The target is a bacterial protein containing a ChsH2 rubredoxin-like zinc ribbon domain. Its binding site is a largely hydrophobic stretch of β-strands, bordered by loops and by a short helix near the N-terminus.

Target sequence: MIDFSMYELKEPKISAYRCESCGTLYYPAPMVCKTCNCRRDPVTDRGWEKFDLEGPCTLLSWTRLWNLPEGYTKKNMLFGIVEFENGLRASGQLEVDEPKTGMKLVSTVVESDERPGNPVKVFVFKQ

The starting 68-residue minibinder: GKDLEVFVQPFRADDDRFYFVILFHVKGKLYPILVVLRKDDVVTVRNDKFTVYAEVDGNNVSVDVEEN

Co-folded model of the target and the binder:
Amino acid sequence: MIDFSMYELKEPKISAYRCESCGTLYYPAPMVCKTCNCRRDPVTDRGWEKFDLEGPCTLLSWTRLWNLPEGYTKKNMLFGIVEFENGLRASGQLEVDEPKTGMKLVSTVVESDERPGNPVKVFVFKQ
Amino acid sequence: GKDLEVFVQPFRADDDRFYFVILFHVKGKLYPILVVLRKDDVVTVRNDKFTVYAEVDGNNVSVDVEEN
């Protein structure tokens, strides 16, 4: 289940979760902790701590998306999978010149004008 | 297979559509598929490696993936 509202609010972030019973970290939030079988109530999140997943990370894998939607001036966009220092993995757009597995990156929010006339803020992994 | 990781990356939304990229991480390689959905829509997207079933409910997207 992916919530698109955060992406379109121009304040993009990644929200991760910690099971307070056992300390296991998750992104995205599970319905049941795989370590201790504690259930998460998606309305209250009682027993689960929400936190921002951000900062230094390492590039694990990358690809290019070709065939961008109408209105984009670029021919392709870079996407990758990163691992943060806490061991969690996430996907995101990359702002790097030449991506390489093992590259050290940092998450940040940038203003994107890749679709002229439609500036947005984007959560990216930058070199 | 059991070595498959799937990431759903929000890409964009406008008045009547959601755009997202499905990233398939298999054996160290990453494969992207761009998906475009209208509100309250159900879509099947296929390439030569994967079939993706996606459904929009409000601002939420449910995704199911099968390896071809």

All structures and binding outcomes here are computational predictions, and none was measured experimentally.

At the start, binder Phe7, Leu23 and Leu30 lay across the target's strands around Phe79 and Ile81. Binder Phe11 and Arg12 met the target loop carrying Pro69 and Tyr72, while binder Phe18, Phe20 and Val61 gathered around target Phe4. Each design introduced substitutions into the best binder so far, called the parent, and was compared with it.

## Design 1: Aromatics and a loop serine

Arg12→Phe + Phe18→Tyr + Phe20→Trp + Asn59→Ser was disfavored by the calculation. The new Tyr18 and Trp20 both reached target Tyr7, and binder Phe12 removed a positive charge beside target Arg115. However, binder Ser59 lost the backbone hydrogen bond that asparagine had made with target Phe4, which may have outweighed those gains.

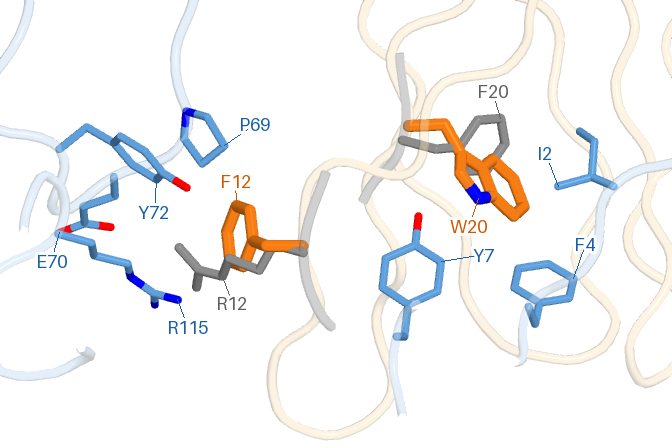
Arg12→Phe and Phe20→Trp, with old side chains in gray, new ones in orange, and target residues including Phe4, Tyr7 and Arg115 in blue. Here and below, any dashes link polar atoms that lie close in one sampled model; the description keeps to bonds found in a majority of the models.

## Design 2: Acids on the first strand

Gln9→Glu + Phe11→Leu + Asp14→Glu was essentially neutral in the calculation, so the parent stayed. Binder Glu14 formed a salt bridge with target Arg115. Perhaps offsetting this, the smaller Leu11 let go of target Tyr72 and Phe79, and binder Glu9 kept the hydrogen bond to target Ser91 but not to Gly92.

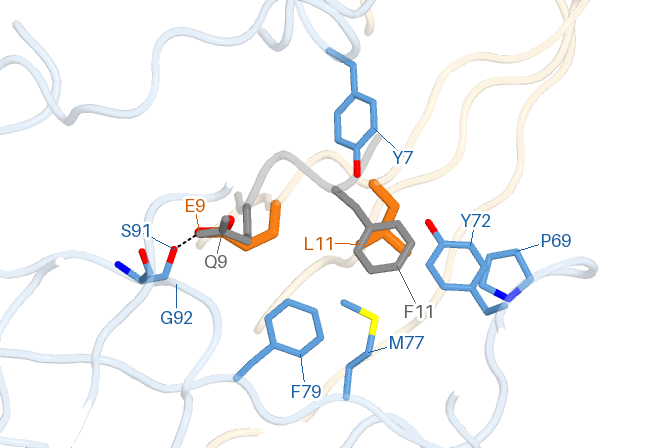
Phe11→Leu and Gln9→Glu near target Pro69, Tyr72, Phe79 and Ser91.

## Design 3: Rearranging the phenylalanines

Gln9→Phe + Phe11→Met + Phe18→Leu + Phe20→Met was disfavored. Phenylalanine has no polar group to replace glutamine's hydrogen bonds to target Ser91 and Gly92, and both disappeared. The binder also shifted, and its flexible Met20 did not hold target Phe4 as the ring had.

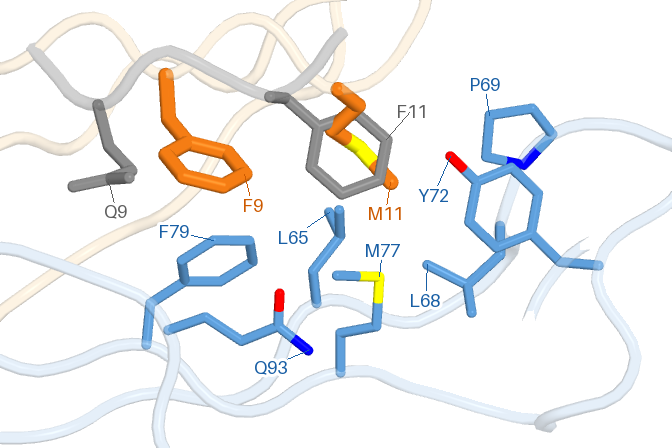
Phe11→Met and Gln9→Phe beside target Pro69, Tyr72, Met77 and Phe79.

## Design 4: Along the second strand

Next came Phe20→Met + Leu23→Ala + His25→Phe, which the calculation strongly disfavored. The short Ala23 hardly reached target Phe79, probably leaving that hydrophobic patch poorly covered, while binder Met20 and Phe25 kept their predecessors' partners. Elsewhere, hydrogen bonds to target Gly92 and Thr63 were lost.

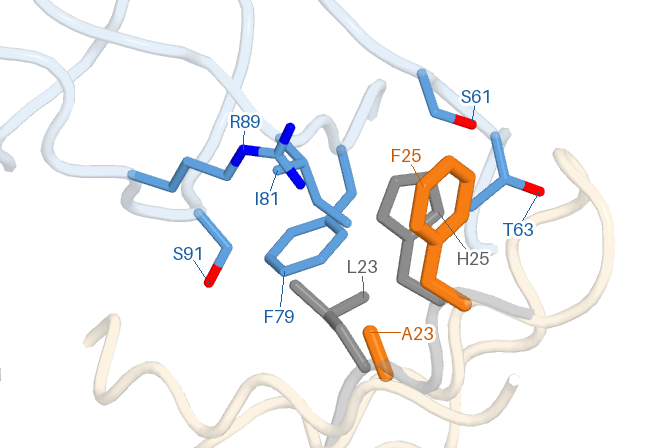
Leu23→Ala and His25→Phe with target Ser61, Phe79 and Ile81.

## Design 5: First and third strands

Gln9→Glu + Phe11→Leu + Arg12→Phe + Pro32→Tyr was favored by the calculation and became the parent. Binder Tyr32 kept proline's contacts with target Thr63 and Leu65, reached Arg64, and hydrogen-bonded to the backbone of target Trp66. Binder Phe12 rested against target Tyr7, Pro69, Tyr72 and Arg115, offering a flat ring where two positive charges had been close.

The first three substitutions had appeared in earlier designs that brought no gain. That hints at a role for binder Tyr32, though it was never tested alone.

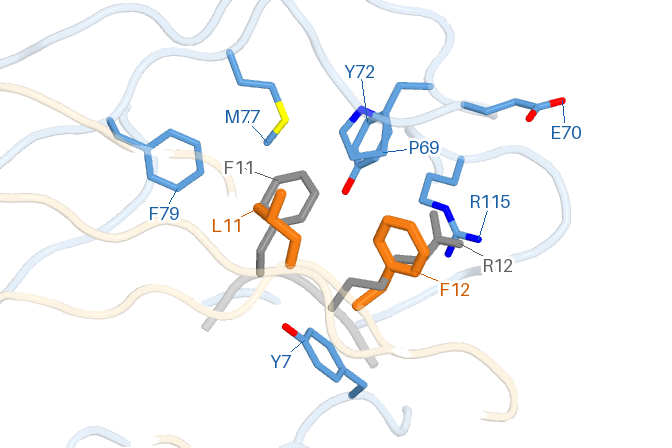
Arg12→Phe and Phe11→Leu among target Tyr7, Pro69, Tyr72 and Arg115.

## Design 6: Tryptophan, methionine and threonine

Phe12→Trp + Leu30→Met + Val61→Thr was heavily disfavored. Binder Val61 had paired its backbone with target Ile2 and touched Phe4, whereas the more polar threonine made no lasting contact. The binder shifted and lost backbone hydrogen bonds to target Phe4 and Tyr7, although its Met30 retained leucine's partners.

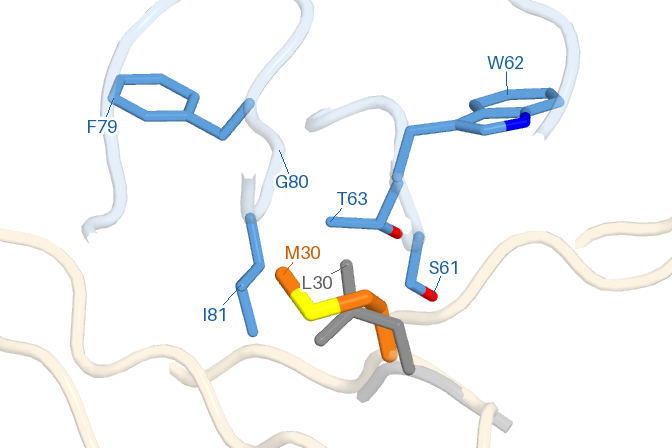
Leu30→Met against target Ser61, Trp62, Thr63 and Ile81.

## Design 7: Around the periphery

This design introduced Asp3→Tyr + Ala13→Glu + Asp16→Gly. The calculation favored it, and all three substitutions were carried forward. The contacts do not explain why. Binder positions 3 and 16 had no steady partner before or after, and position 13 traded contact with target Tyr7 for a faint brush with Lys10. The binder also settled a little differently against the target's N-terminal segment.

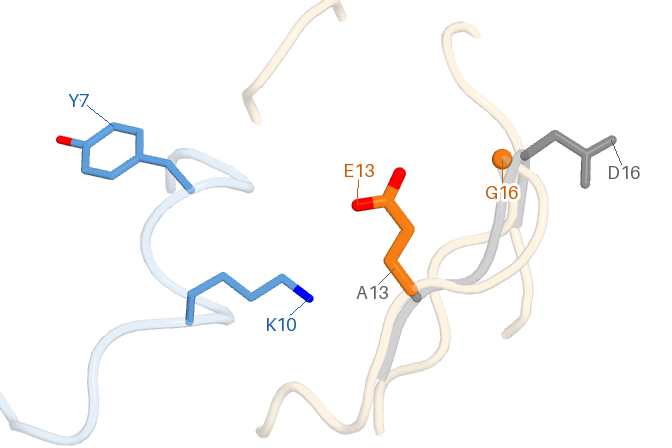
Ala13→Glu and Asp16→Gly, shown with target Tyr7 and Lys10.

## Design 8: Redistributing bulk

Val8→Ala + Phe12→Ser + Leu23→Phe + Leu30→Met was disfavored by a wide margin. The larger Phe23 made fuller contact with target Thr63, Leu65 and Phe79. But binder Ala8 lost target Phe4, and the small Ser12 largely abandoned target Pro69, Tyr72 and Arg115. Uncovering those surfaces plausibly cost more than the new ring supplied.

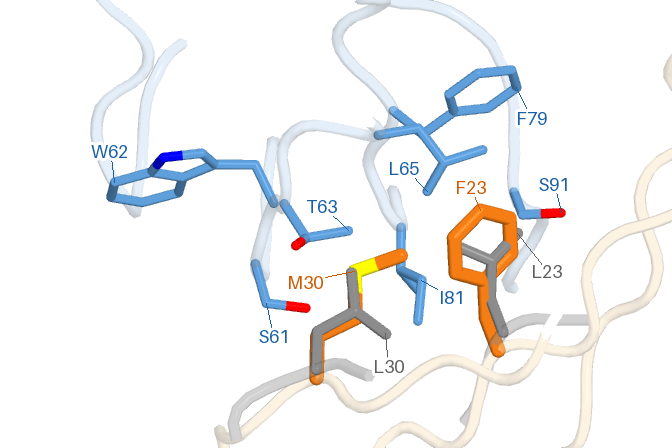
Leu30→Met and Leu23→Phe near target Thr63, Leu65, Phe79 and Ile81.

## Design 9: Four scattered positions

With Phe7→His + Asp14→Phe + Val21→Leu + Asn59→Gln, the design was strongly disfavored. The smaller, more polar His7 kept target Ile81 and Ser91 but lost Arg89 and Ala90, and binder Gln59 lost a backbone hydrogen bond to target Met6. The binder adopted a different placement altogether, making blame hard to assign.

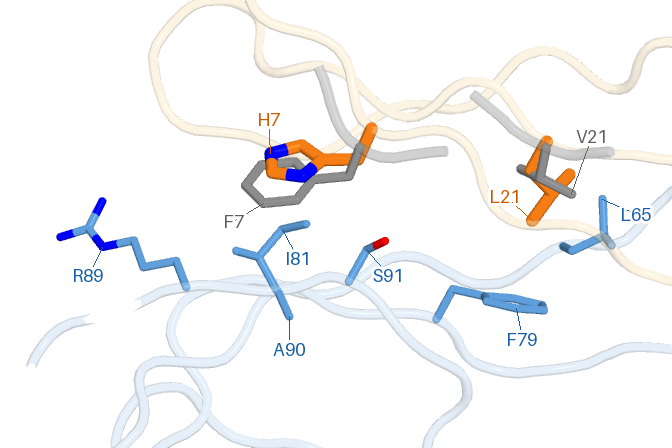
Phe7→His and Val21→Leu with target Leu65, Phe79, Ile81 and Arg89.

## Design 10: Positions 12 and 61

Phe12→Trp + Val61→Ser was sharply disfavored by the calculation. The binder docked differently, with neither new residue in steady contact. As in design 6, a bulkier ring at 12 came with a polar residue where valine had met target Phe4, so either or both could be responsible.

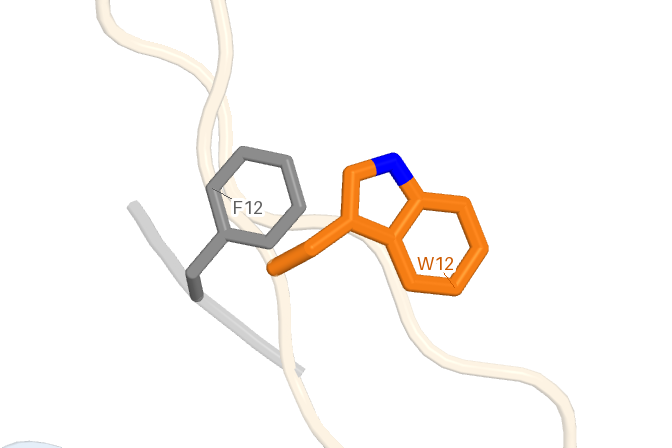
Phe12→Trp with the old binder laid onto the new pose, and no target residue near enough to draw.

## Design 11: A pair of hydroxyls

Here the substitutions were Val8→Thr + Phe12→Tyr, and the calculation disfavored the pair. Binder Tyr12 kept phenylalanine's partners without gaining a hydrogen bond to the target, while binder Thr8 moved from target Phe4 to bond with the backbone of Ile2. Binder His25 slipped off target Ile81. The cost of drawing hydroxyls out of water may also have contributed.

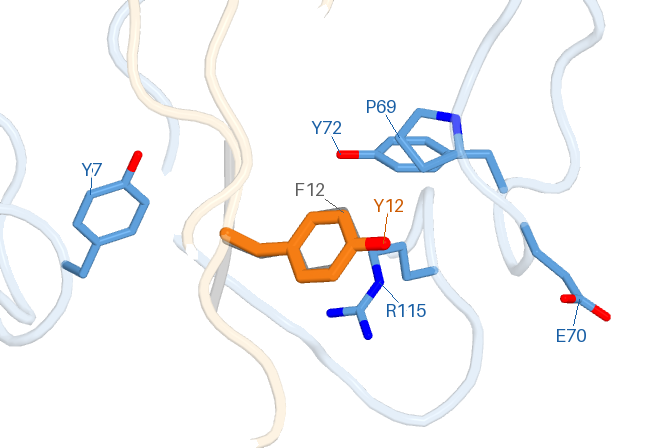
Phe12→Tyr beside target Pro69, Tyr72 and Arg115.

## Design 12: Rings and a glycine

Val8→Phe + Glu13→Gly + Phe18→Leu + Leu30→Tyr was strongly disfavored. The binder could not be placed reliably, so its new contacts are unknown. Tyrosine may have crowded leucine's spot beside target Trp62 and Ile81, or glycine may have loosened the binder's first strand.

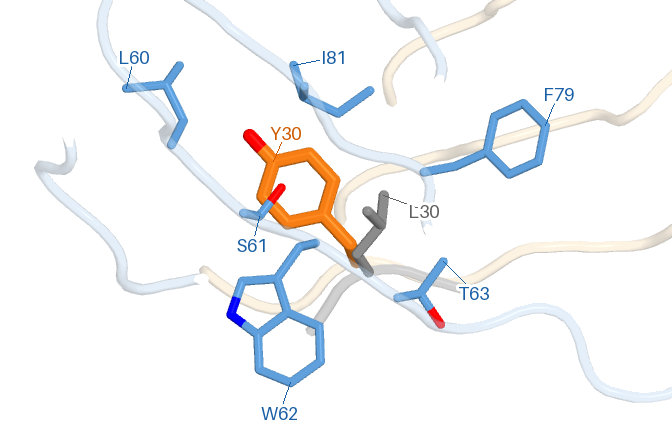
Leu30→Tyr laid onto the parent's pose, near target Ser61, Trp62, Thr63 and Ile81.

## Design 13: A shorter acid and a valine

Glu9→Asp + Asn60→Val proved heavily disfavored. Binder Asp9 still hydrogen-bonded to target Ser91, while position 60 lost only glancing contacts. The binder shifted, perhaps to accommodate the shorter acid, separating its His25 from target Ile81 and its Tyr32 from target Thr63. Contacts with target Phe79 increased, however, so the size of the drop is not well explained.

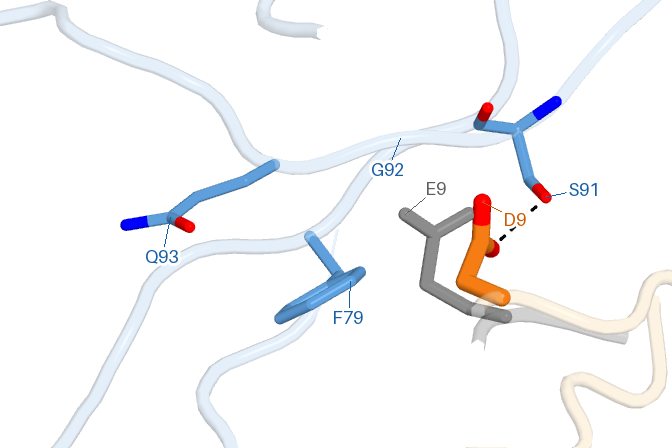
Glu9→Asp next to target Phe79, Ser91 and Gly92.

## Design 14: Positions 10 and 14

Pro10→Tyr + Asp14→Glu was favored by the calculation, giving a new parent. Proline had touched target Leu9, whereas tyrosine nestled among target Phe4, Tyr7 and Val120. The longer Glu14 turned a marginal contact with target Arg115 into a salt bridge. Both plausibly helped, although the same bridge had appeared in design 2 without a net gain.

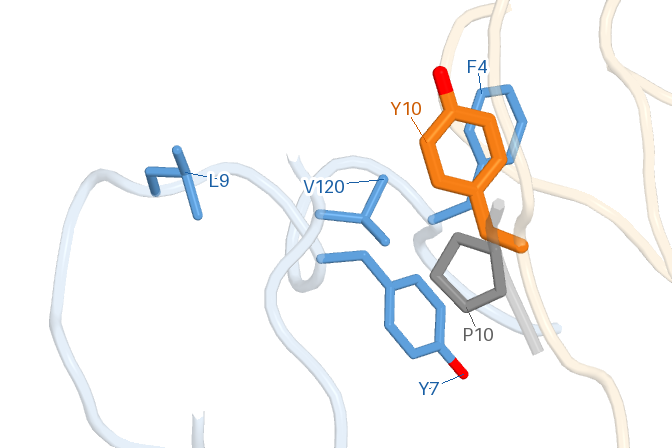
Pro10→Tyr among target Phe4, Tyr7, Leu9 and Val120.

## Design 15: The third strand and beyond

Leu11→Ile + Leu30→Trp + Tyr32→Ser + Gly58→Tyr gave a design that the calculation strongly disfavored. No trustworthy complex emerged. Tryptophan may have been too large for leucine's place, and serine was probably too short to reproduce tyrosine's hydrogen bond to target Trp66.

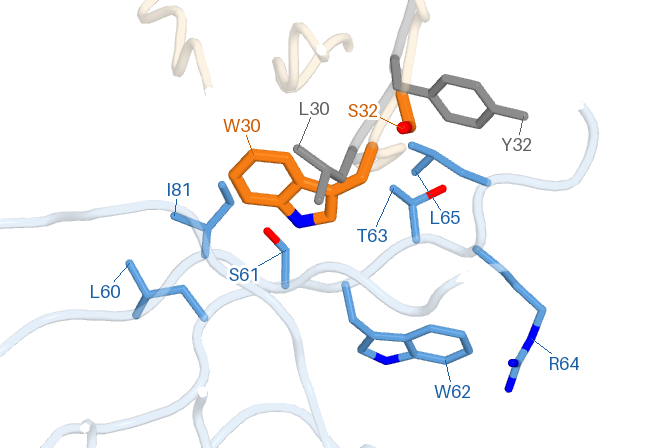
Leu30→Trp and Tyr32→Ser laid onto the parent's pose, along target Trp62, Thr63, Arg64 and Leu65.

## Design 16: Histidine, tyrosine and methionines

Glu9→His + Leu11→Met + Phe12→Tyr + Leu23→Met was disfavored by a large margin. Histidine lost glutamate's hydrogen bonds to target Ser91 and Gly92, echoing design 3, and binder Tyr10 came away from target Val120. A new hydrogen bond from binder Tyr12 to the backbone of target Glu70 and extra methionine contacts apparently did not compensate.

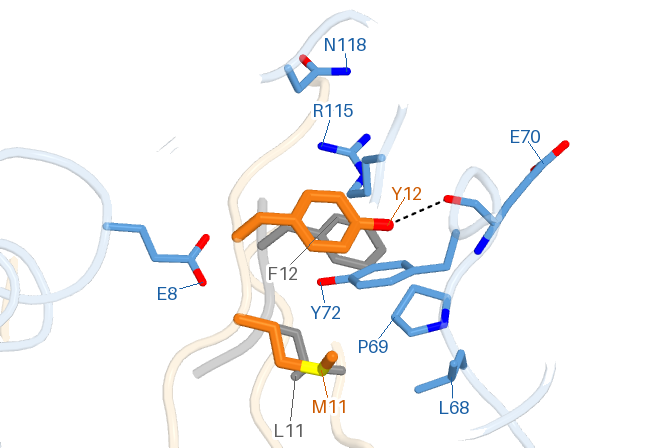
Phe12→Tyr and Leu11→Met near target Pro69, Glu70, Tyr72 and Arg115.

## What the target wants

Design 14 was the best overall, strongly favored over the start by the calculation. It carried Asp3→Tyr + Gln9→Glu + Pro10→Tyr + Phe11→Leu + Arg12→Phe + Ala13→Glu + Asp14→Glu + Asp16→Gly + Pro32→Tyr.

Final sequence: GKYLEVFVEYLFEEDGRFYFVILFHVKGKLYYILVVLRKDDVVTVRNDKFTVYAEVDGNNVSVDVEEN

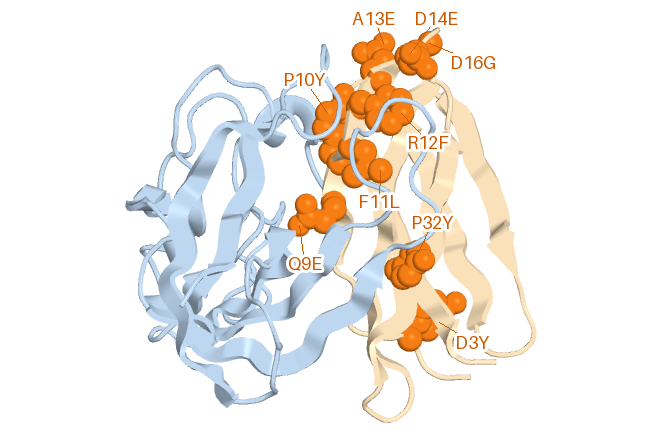
The final complex, with the target pale blue, the binder pale orange, and side chains that differ from the start as orange spheres.

The predictions favor a binder whose first strand presents aromatic rings: Phe7 against target Ile81, Tyr10 against target Phe4 and Tyr7, and Phe12 against target Pro69 and Tyr72. Polar contacts accompany them, with glutamate or glutamine at binder position 9 bonding to target Ser91 and Gly92, and binder Glu5 and Glu14 pairing with target Arg89 and Arg115, respectively.

On the binder's third strand, the predictions favor a medium-sized Leu30 and a Tyr32 able to reach the backbone of target Trp66. They also favor meeting the target's N-terminal segment with hydrophobic binder residues such as Phe18, Phe20 and Val61, with backbone pairing from Asn59 and Val61.

The predictions argue against rings or a shorter acid at binder position 9, replacing Phe12 or Leu30, trimming Leu23, and putting a polar side chain at 61. Because every substitution came with others, these preferences are inferences from combinations.